# A minibinder against the phosphatase domain of an Anayavirus polynucleotide kinase

A tryptophan in a C-terminal loop was the most distinctive residue of this site on the Anayavirus polynucleotide kinase (PNKP) phosphatase domain-containing protein. Nearby helices mixed arginines and glutamates with small hydrophobic side chains. Nothing was tested at the bench, and all structures and effects on binding described here were computed.

Target sequence: MMRRPARILDVDGTLCNVTSVRHFVMRPRELKDFDSFHAGSADCPPNQVALDYAAETAALGMVPVVVTARMERWRSVTRGWLDRHMPVAFDGPFHRQDGDRRSDRVVKLEILRYLQRHYDIRGAIDDNPEVVALWRSQGIPVMVVPGWVD

Starting binder, 81 residues: QDEDEEEEEEIIVEIAFDYDDDEQDELRRYFRRKYPNDPEAYAAFLEAKLKIAKFLLKELGLDPETIKKIIKAIVKIVLAQ

Predicted complex (target, then binder):
């Protein structure tokens, strides 16, 4: 069956410049403050390179598909931010399920398997070298956003 | 067949990225220090680890725990440079 061509866009550090709130989650596990991180992310600016990637995706006739390791409970914050900043229509965001404490890489691989049943994934944009390596290992070319510190 | 390959890929990813927080931070610091203007260098190393883990599992038939030990030894060698 024909699948729509698509490209994956990540949120934190890719679409959303979370520099101002990243310190809340760059702590020992028991001290991480995800509530403050997500609440503050609503006011974070976008990274223009990722917005341009979304616009290019649409211009090439592909679907921008937003994927995030944020838990589902943060969907309203994440969607609100995307509605304010995304320059084109998009599918998602596709989230980590609440309570899923597996690594970002495992969660994102699971989301990828779901997406591949519905889309022809032609590319991705991401800032995290570990996720970049994951996508490339699955045959997906990746545009790397510089400045990763996580 | 395709389902078996998907399951193997999930195992490979879990093996290749099975770090505790301290190991992850040490590896990140190494690549930031050694290659500060080359964000692709860390990604390339991680891709190489995935390829090695895949080879050990699919071509040599090693069990996941043995593969983890080999991968950790490689990381220790890299970090010692």
């Amino acid at each position: 069956m024909m699948r729509r061509p698509a490209r994956i866009l990540d949120v934190d550090g890719t679409l959303c410049n979370v520099t101002s709130v990243r310190h809340f989650v760059m702590r020992p596990r028991e001290l991480k403050d995800f509530d403050s991180f997500h609440a503050g992310s609503a006011d974070c600016p976008p990274n223009q390179v990722a917005l341009d990637y979304a616009a290019e995706t649409a211009a090439l006739g592909m679907v921008p598909v937003v994927v995030t390791a944020r838990m589902e409970r943060w969907r309203s914050v994440t969607r609100g931010w995307l509605d304010r900043h995304m320059p084109v229509a998009f599918d998602g965001p596709f989230h980590r399920q609440d309570g899923d404490r597996r690594s970002d890489r495992v969660v994102k691989l699971e989301i990828l398997r779901y997406l591949q049943r519905h889309y022809d994934i032609r590319g991705a944009i991401d800032d995290n070298p570990e996720v970049v390596a994951l996508w490339r290992s699955q045959g997906i070319p990746v545009m790397v956003v510089p400045g990763w510190v996580d | 067949q395709d389902e078996d390959e998907e399951e193997e890929e999930e195992i490979i990813v879990e093996i290749a990225f099975d770090y505790d927080d301290d190991e992850q931070d040490e590896l990140r610091r190494y690549f930031r220090r050694k290659y500060p203007n080359d964000p692709e260098a860390y990604a390339a190393f991680l891709e190489a680890k995935l390829k090695i883990a895949k080879f050990l599992l699919k071509e040599l038939g090693l069990d996941p725990e043995t593969i983890k030990k080999i991968i950790k030894a490689i990381v220790k060698i890299v970090l010692a440079q």

The binder's first helix laid Phe17 against the target's Arg105 and Glu130. Its second brought Arg28 and Arg32 to the tryptophan, Trp148, and its third covered target residues Pro129, Val132, Ala133 and Arg136. Each mutant was made from, and compared with, the best design so far, called the template. Edited positions always belong to the binder.

## Val13 to Leu

Val13 to Leu scored above the starting design. In the first helix, valine had only grazed the target's Leu109 and Leu134, whereas the longer leucine packed against its Arg105, probably using arginine's hydrocarbon stem as a nonpolar surface. Binder Glu9 and Glu10 also gained salt bridges to target Arg113 and Arg105, respectively. This mutant became the template.

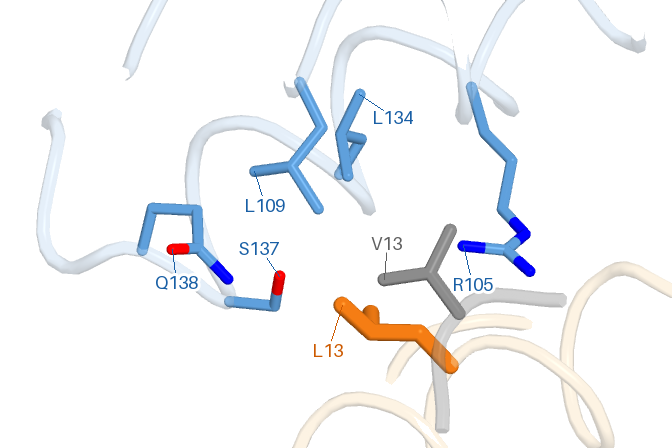
Val13 to Leu near target Arg105, Leu109 and Leu134, with the old side chain gray, the new one orange and target residues blue. Each close-up shows one of several predicted models, with close polar atoms joined by dashes; a bond that most other predictions lack is treated as absent in the text.

## Glu9 to Asp

With Glu9 changed to Asp, the modelled interface deteriorated. Aspartate, shorter by one methylene, held the salt bridge to target Arg113 but lost the hydrogen bond to Gln138. Further along the helix, binder Glu10 and Phe17 also lost contacts. The template was retained.

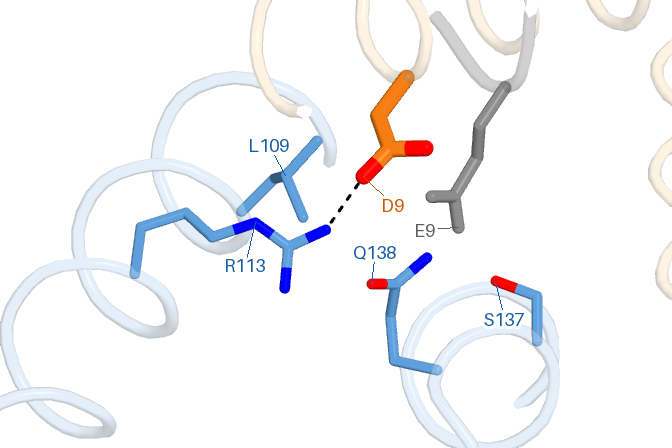
Glu9 to Asp beside target Arg113 and Gln138.

## Leu13 to Val and Phe17 to Asp

Leu13 to Val with Phe17 to Asp scored below the template. Valine still packed on the target, but the ring that had spanned its Arg105, Glu130, Ala133 and Leu134 was gone. Aspartate's salt bridge to Arg105 and hydrogen bond to Ser103 may have been poor compensation for that broad cover.

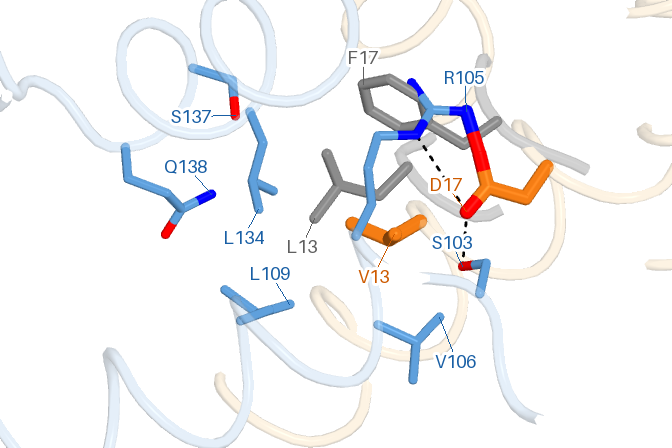
Phe17 to Asp and Leu13 to Val near target Ser103, Arg105, Val106 and Leu109.

## Arg28 to Asn and Glu47 to Asp

The mutant combining Arg28 to Asn and Glu47 to Asp fell far below the template, and could not be placed reliably on the target. Arg28 had paired with target Glu130 and leaned on Trp148, while Glu47, in the third helix, had paired with Arg136. Shorter side chains may have failed to reach these partners.

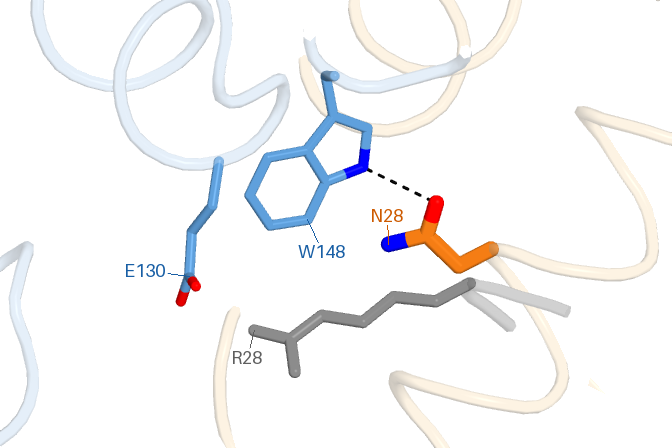
Arg28 to Asn with target Glu130 and Trp148.

## Ala43 to Met

Ala43 to Met alone scored far below the template and left the binding pose uncertain. Alanine's methyl group had rested on the target's Pro129 and Val132. The third helix presumably lay too close there to admit a long side chain.

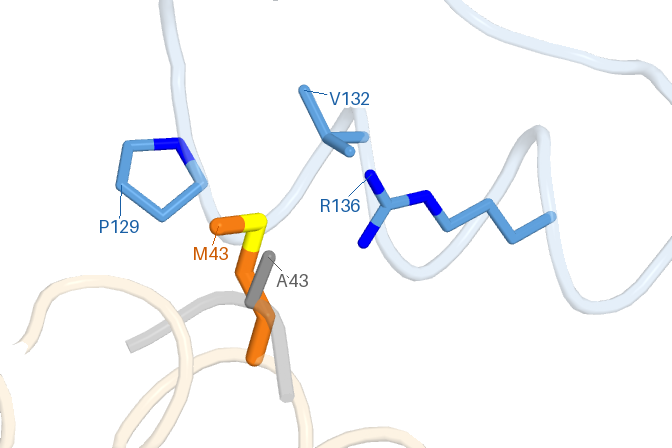
Ala43 to Met facing target Pro129, Val132 and Arg136.

## Glu10 to Asp, Arg28 to Tyr and Glu47 to Ala

Under Glu10 to Asp, Arg28 to Tyr and Glu47 to Ala, the modelled interface deteriorated severely, and no dependable pose emerged. The original residues had formed salt bridges with target Arg105, Glu130 and Arg136, respectively. One charged side chain was shortened and two were neutralized, but their separate effects were unknown.

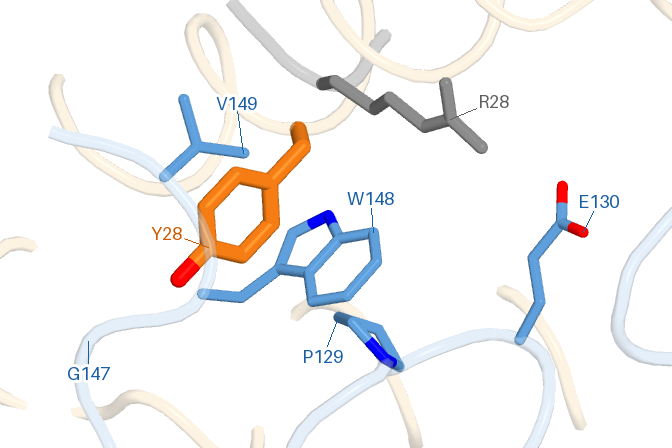
Arg28 to Tyr near target Glu130 and Trp148.

## Glu9 to Asn, Glu40 to Asp and Leu50 to Met

Together, Glu9 to Asn, Glu40 to Asp and Leu50 to Met scored below the template. Neutral Asn9 kept no lasting hold on target Arg113 or Gln138. In the third helix, Asp40 preserved the salt bridge to Arg136 but no longer touched Val144. These losses apparently outweighed the closer packing of Met50 on the target's Ala133 and Ser137.

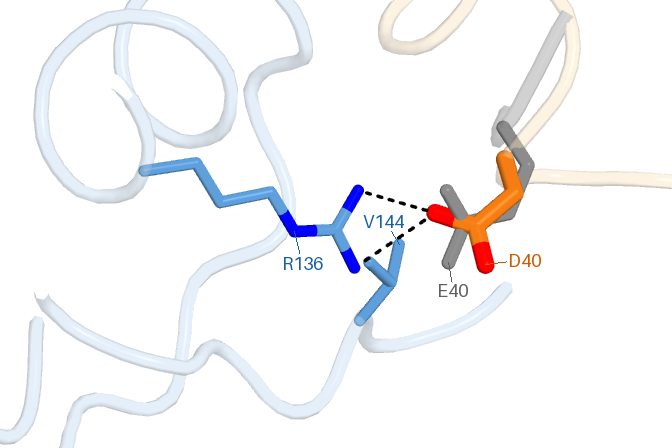
Glu40 to Asp with target Arg136 and Val144.

## Leu13 to Asp and Glu40 to Ile

Pairing Leu13 to Asp with Glu40 to Ile put the mutant far below the template. Asp13 replaced packing on target Arg105 with a salt bridge, while Ile40 kept contact with Val144 but had no charge to offer Arg136. The binder shifted, and its Phe17 came away from target Glu130 and Ala133.

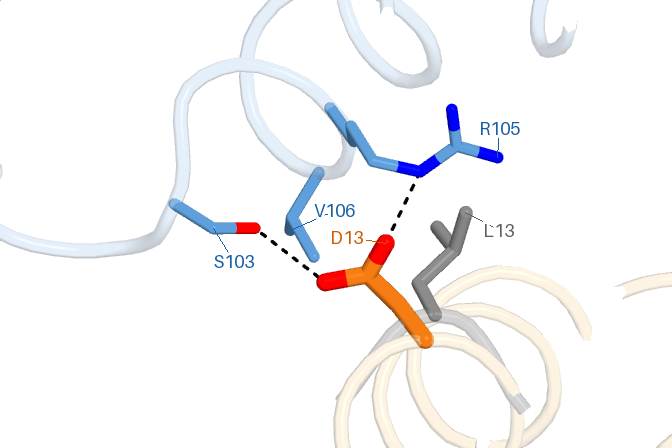
Leu13 to Asp near target Ser103, Arg105 and Val106, with the old binder superimposed on the new pose.

## Gln24 to Arg, Asn37 to Gly and Pro39 to Lys

The modelled interface improved with Gln24 to Arg, Asn37 to Gly and Pro39 to Lys. Of the two loop edits, Arg24 gave up a hydrogen bond to target Glu130, and Gly37 merely brushed Gly147. At the start of the third helix, proline had packed only on target Val144. Lysine instead lay along Pro129, Gly147 and Trp148 and hydrogen-bonded to the backbone of Asp127, Val145 and Gly147.

An ammonium group on a flexible stem suits a cluster of backbone carbonyls, so Lys39 was the likeliest contributor, although it was never introduced alone. All three edits entered the template.

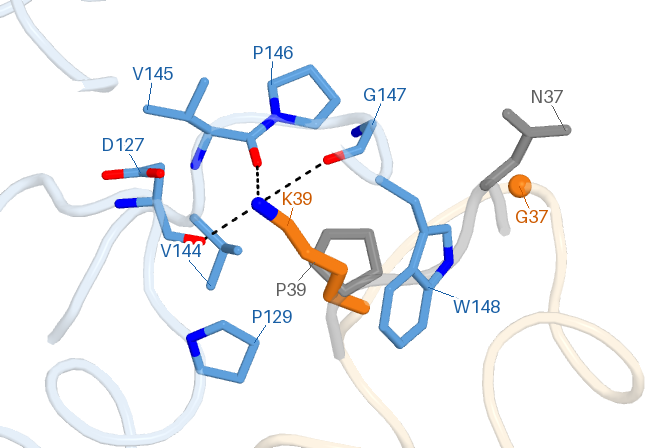
Pro39 to Lys and Asn37 to Gly by target Asp127, Val145, Gly147 and Trp148.

## Glu10 to Leu and Leu13 to Val

Glu10 to Leu with Leu13 to Val scored above the template and replaced it. Glu10, which by then had no stable partner, gave way to a leucine packed on target Val106 and Leu109. Position 13 withdrew from those residues and Leu134, keeping only Arg105. Leu10 seemed to take over the hydrophobic patch, making a larger residue one turn away unnecessary.

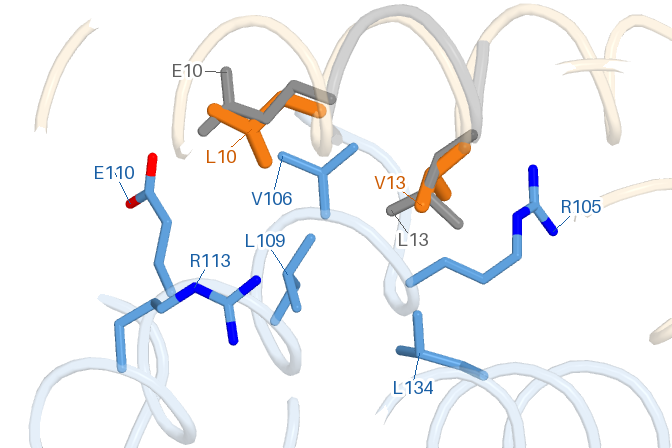
Glu10 to Leu and Leu13 to Val against target Arg105, Val106 and Leu109.

## Glu9 to Asp and Glu23 to Asn

When Glu9 to Asp was combined with Glu23 to Asn, the modelled interface improved, and both edits were carried forward. Glu9 in this template had bonded only to target Gln138, so aspartate added a salt bridge to Arg113. Loop position 23 had no persistent contact before or after, but binder Asp21 gained a salt bridge to target Arg105. Asp9 had scored lower on its own earlier, so the changed surroundings or Asn23 may have made the difference.

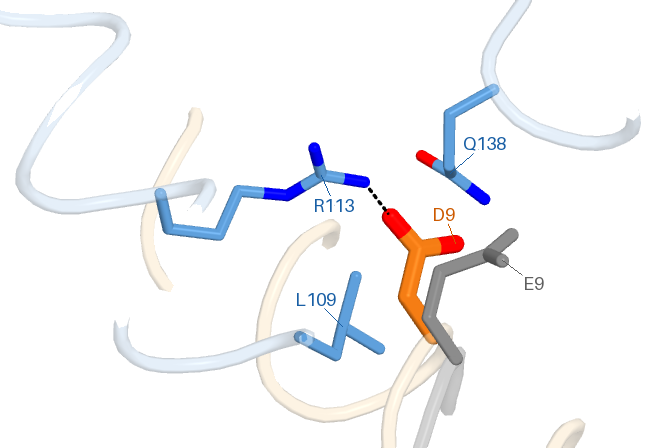
Glu9 to Asp near target Leu109, Arg113 and Gln138.

## Phe17 to Tyr

Phe17 to Tyr dropped the score far below the template's. The ring still packed on target Arg105 and Glu130 and even gained backbone hydrogen bonds, while binder Asp21 and Arg32 lost salt bridges to target Arg105 and Asp150. Accommodating the hydroxyl may have strained the fit, but the contacts did not fully explain so large a fall.

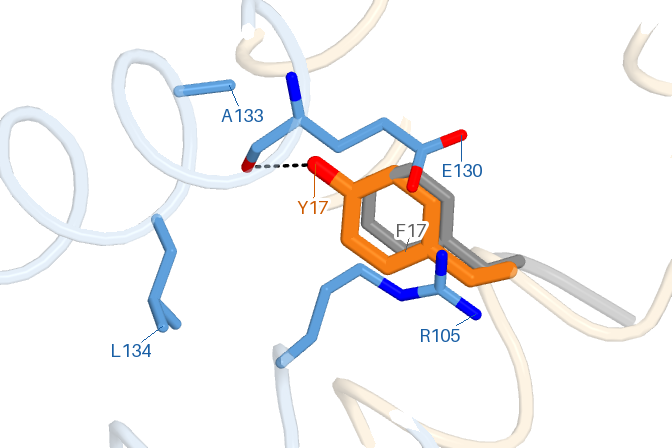
Phe17 to Tyr among target Arg105, Glu130, Ala133 and Leu134.

## Val13 to Tyr and Lys39 to Arg

Val13 to Tyr plus Lys39 to Arg made the modelled interface deteriorate sharply. Tyrosine left target Arg105 for Leu109, Leu134, Ser137 and Gln138. Arginine formed a salt bridge with target Asp127 but lost Pro129 and the backbone bond to Val145. Binder Phe17 and Arg28 also lost packing, suggesting that the bulkier side chains unsettled the surrounding fit.

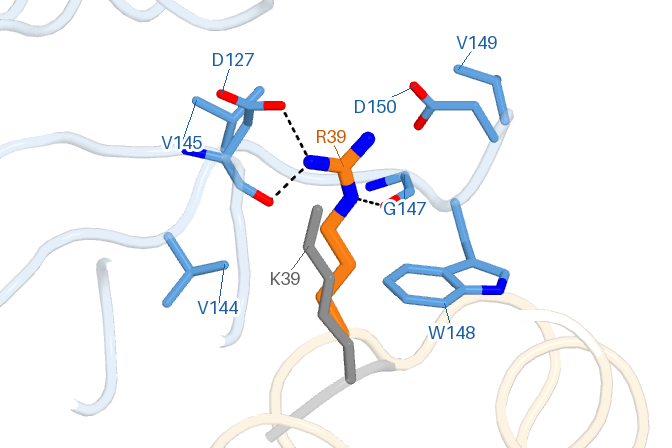
Lys39 to Arg beside target Asp127, Val145, Gly147 and Trp148.

## Phe17 to Glu and Ala43 to Leu

The mutant carrying Phe17 to Glu and Ala43 to Leu scored far below the template. Glu17 paired with target Arg105 but no longer covered Glu130. Leu43 touched the same residues as alanine, yet its neighbours Lys39 and Glu40 lost contact with target Pro129 and Arg136, respectively. As with methionine, crowding at position 43 was a plausible cause.

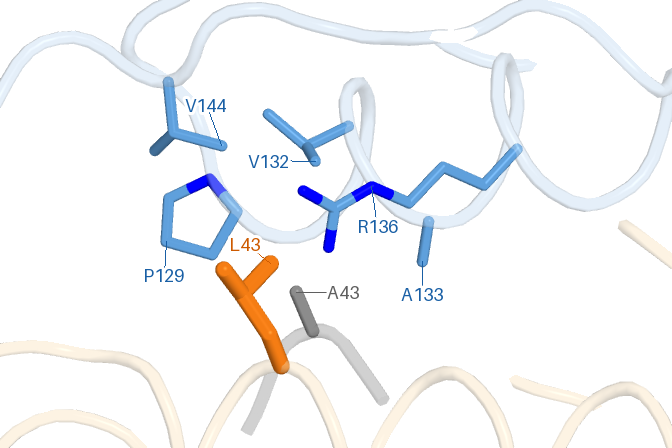
Ala43 to Leu opposite target Pro129, Val132 and Arg136.

## Val13 to Tyr and Glu40 to Asp

A steep deterioration of the modelled interface followed Val13 to Tyr with Glu40 to Asp. Tyrosine packed on target Arg105 and Leu134 and hydrogen-bonded to Arg105. Asp40 again kept Arg136 but lost Val144, as did binder Lys39, and binder Tyr35 lost its backbone bond to Trp148. The hold on the target's C-terminal segment appeared to loosen, though neither edit was isolated.

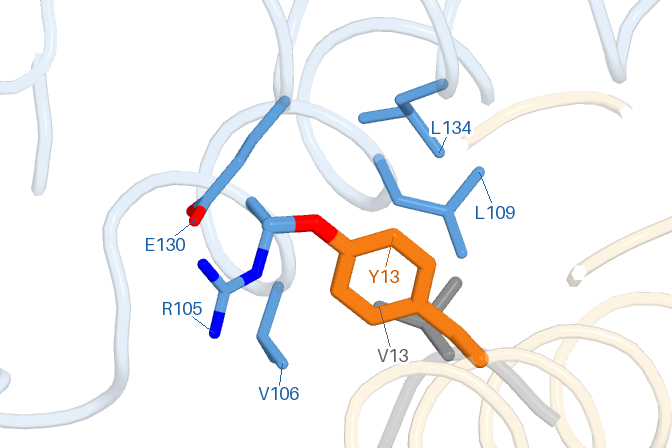
Val13 to Tyr near target Arg105, Leu109 and Leu134.

## Phe17 to Glu and Lys39 to Val

Phe17 to Glu with Lys39 to Val scored far below the template and yielded no trustworthy pose. The ring over target Arg105 and Glu130 was removed, and valine had neither lysine's reach nor its ability to donate side-chain hydrogen bonds. Two separate anchors were probably lost at once.

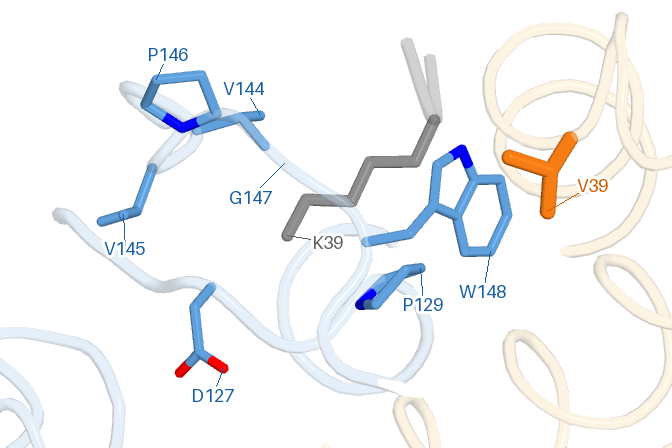
Lys39 to Val near target Asp127, Val145, Gly147 and Trp148, with the mutant superimposed on the template's pose.

## The best design and what the target wants

The template produced by Glu9 to Asp and Glu23 to Asn was the best overall, scoring far above the start with a confidently predicted interface. It also carried Leu10, Arg24, Gly37 and Lys39, while position 13 had returned to valine.

Final binder: QDEDEEEEDLIIVEIAFDYDDDNRDELRRYFRRKYPGDKEAYAAFLEAKLKIAKFLLKELGLDPETIKKIIKAIVKIVLAQ

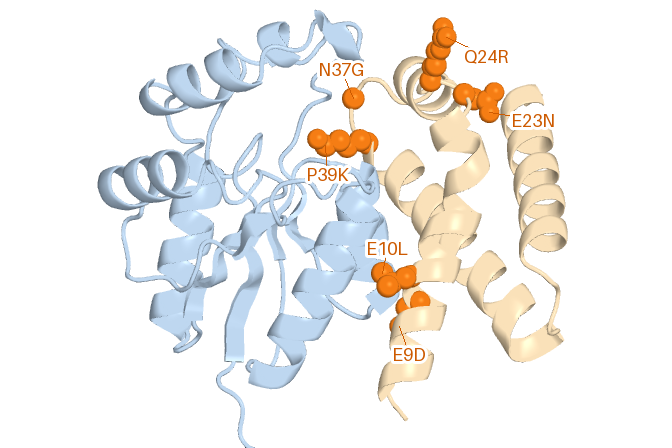
The final complex, with the target pale blue, the binder pale orange and side chains that differ from the start as orange spheres.

Along the binder's first helix, the predictions favored phenylalanine at 17 over target Arg105 and Glu130, and modest aliphatic residues at 10 and 13 near Leu109 and Arg105. Acids at 9 and 21 complemented target Arg113 and Arg105. In the second helix, arginines at 28 and 32 packed on target Trp148 and paired with Asp150. In the third, the models favored lysine at 39 for the target's exposed backbone, alanine at 43 against Pro129 and Val132, and full-length glutamates at 40 and 47 beside Arg136.

The predictions argued most directly against methionine at 43 and tyrosine at 17, each tried alone. Combined edits also cautioned against acids at 13 or 17, tyrosine at 13, leucine at 43, and replacing Arg28, Lys39, Glu40 or Glu47. A new salt bridge or hydrogen bond was often no gain in predicted binding when it came at the expense of the neighbouring fit.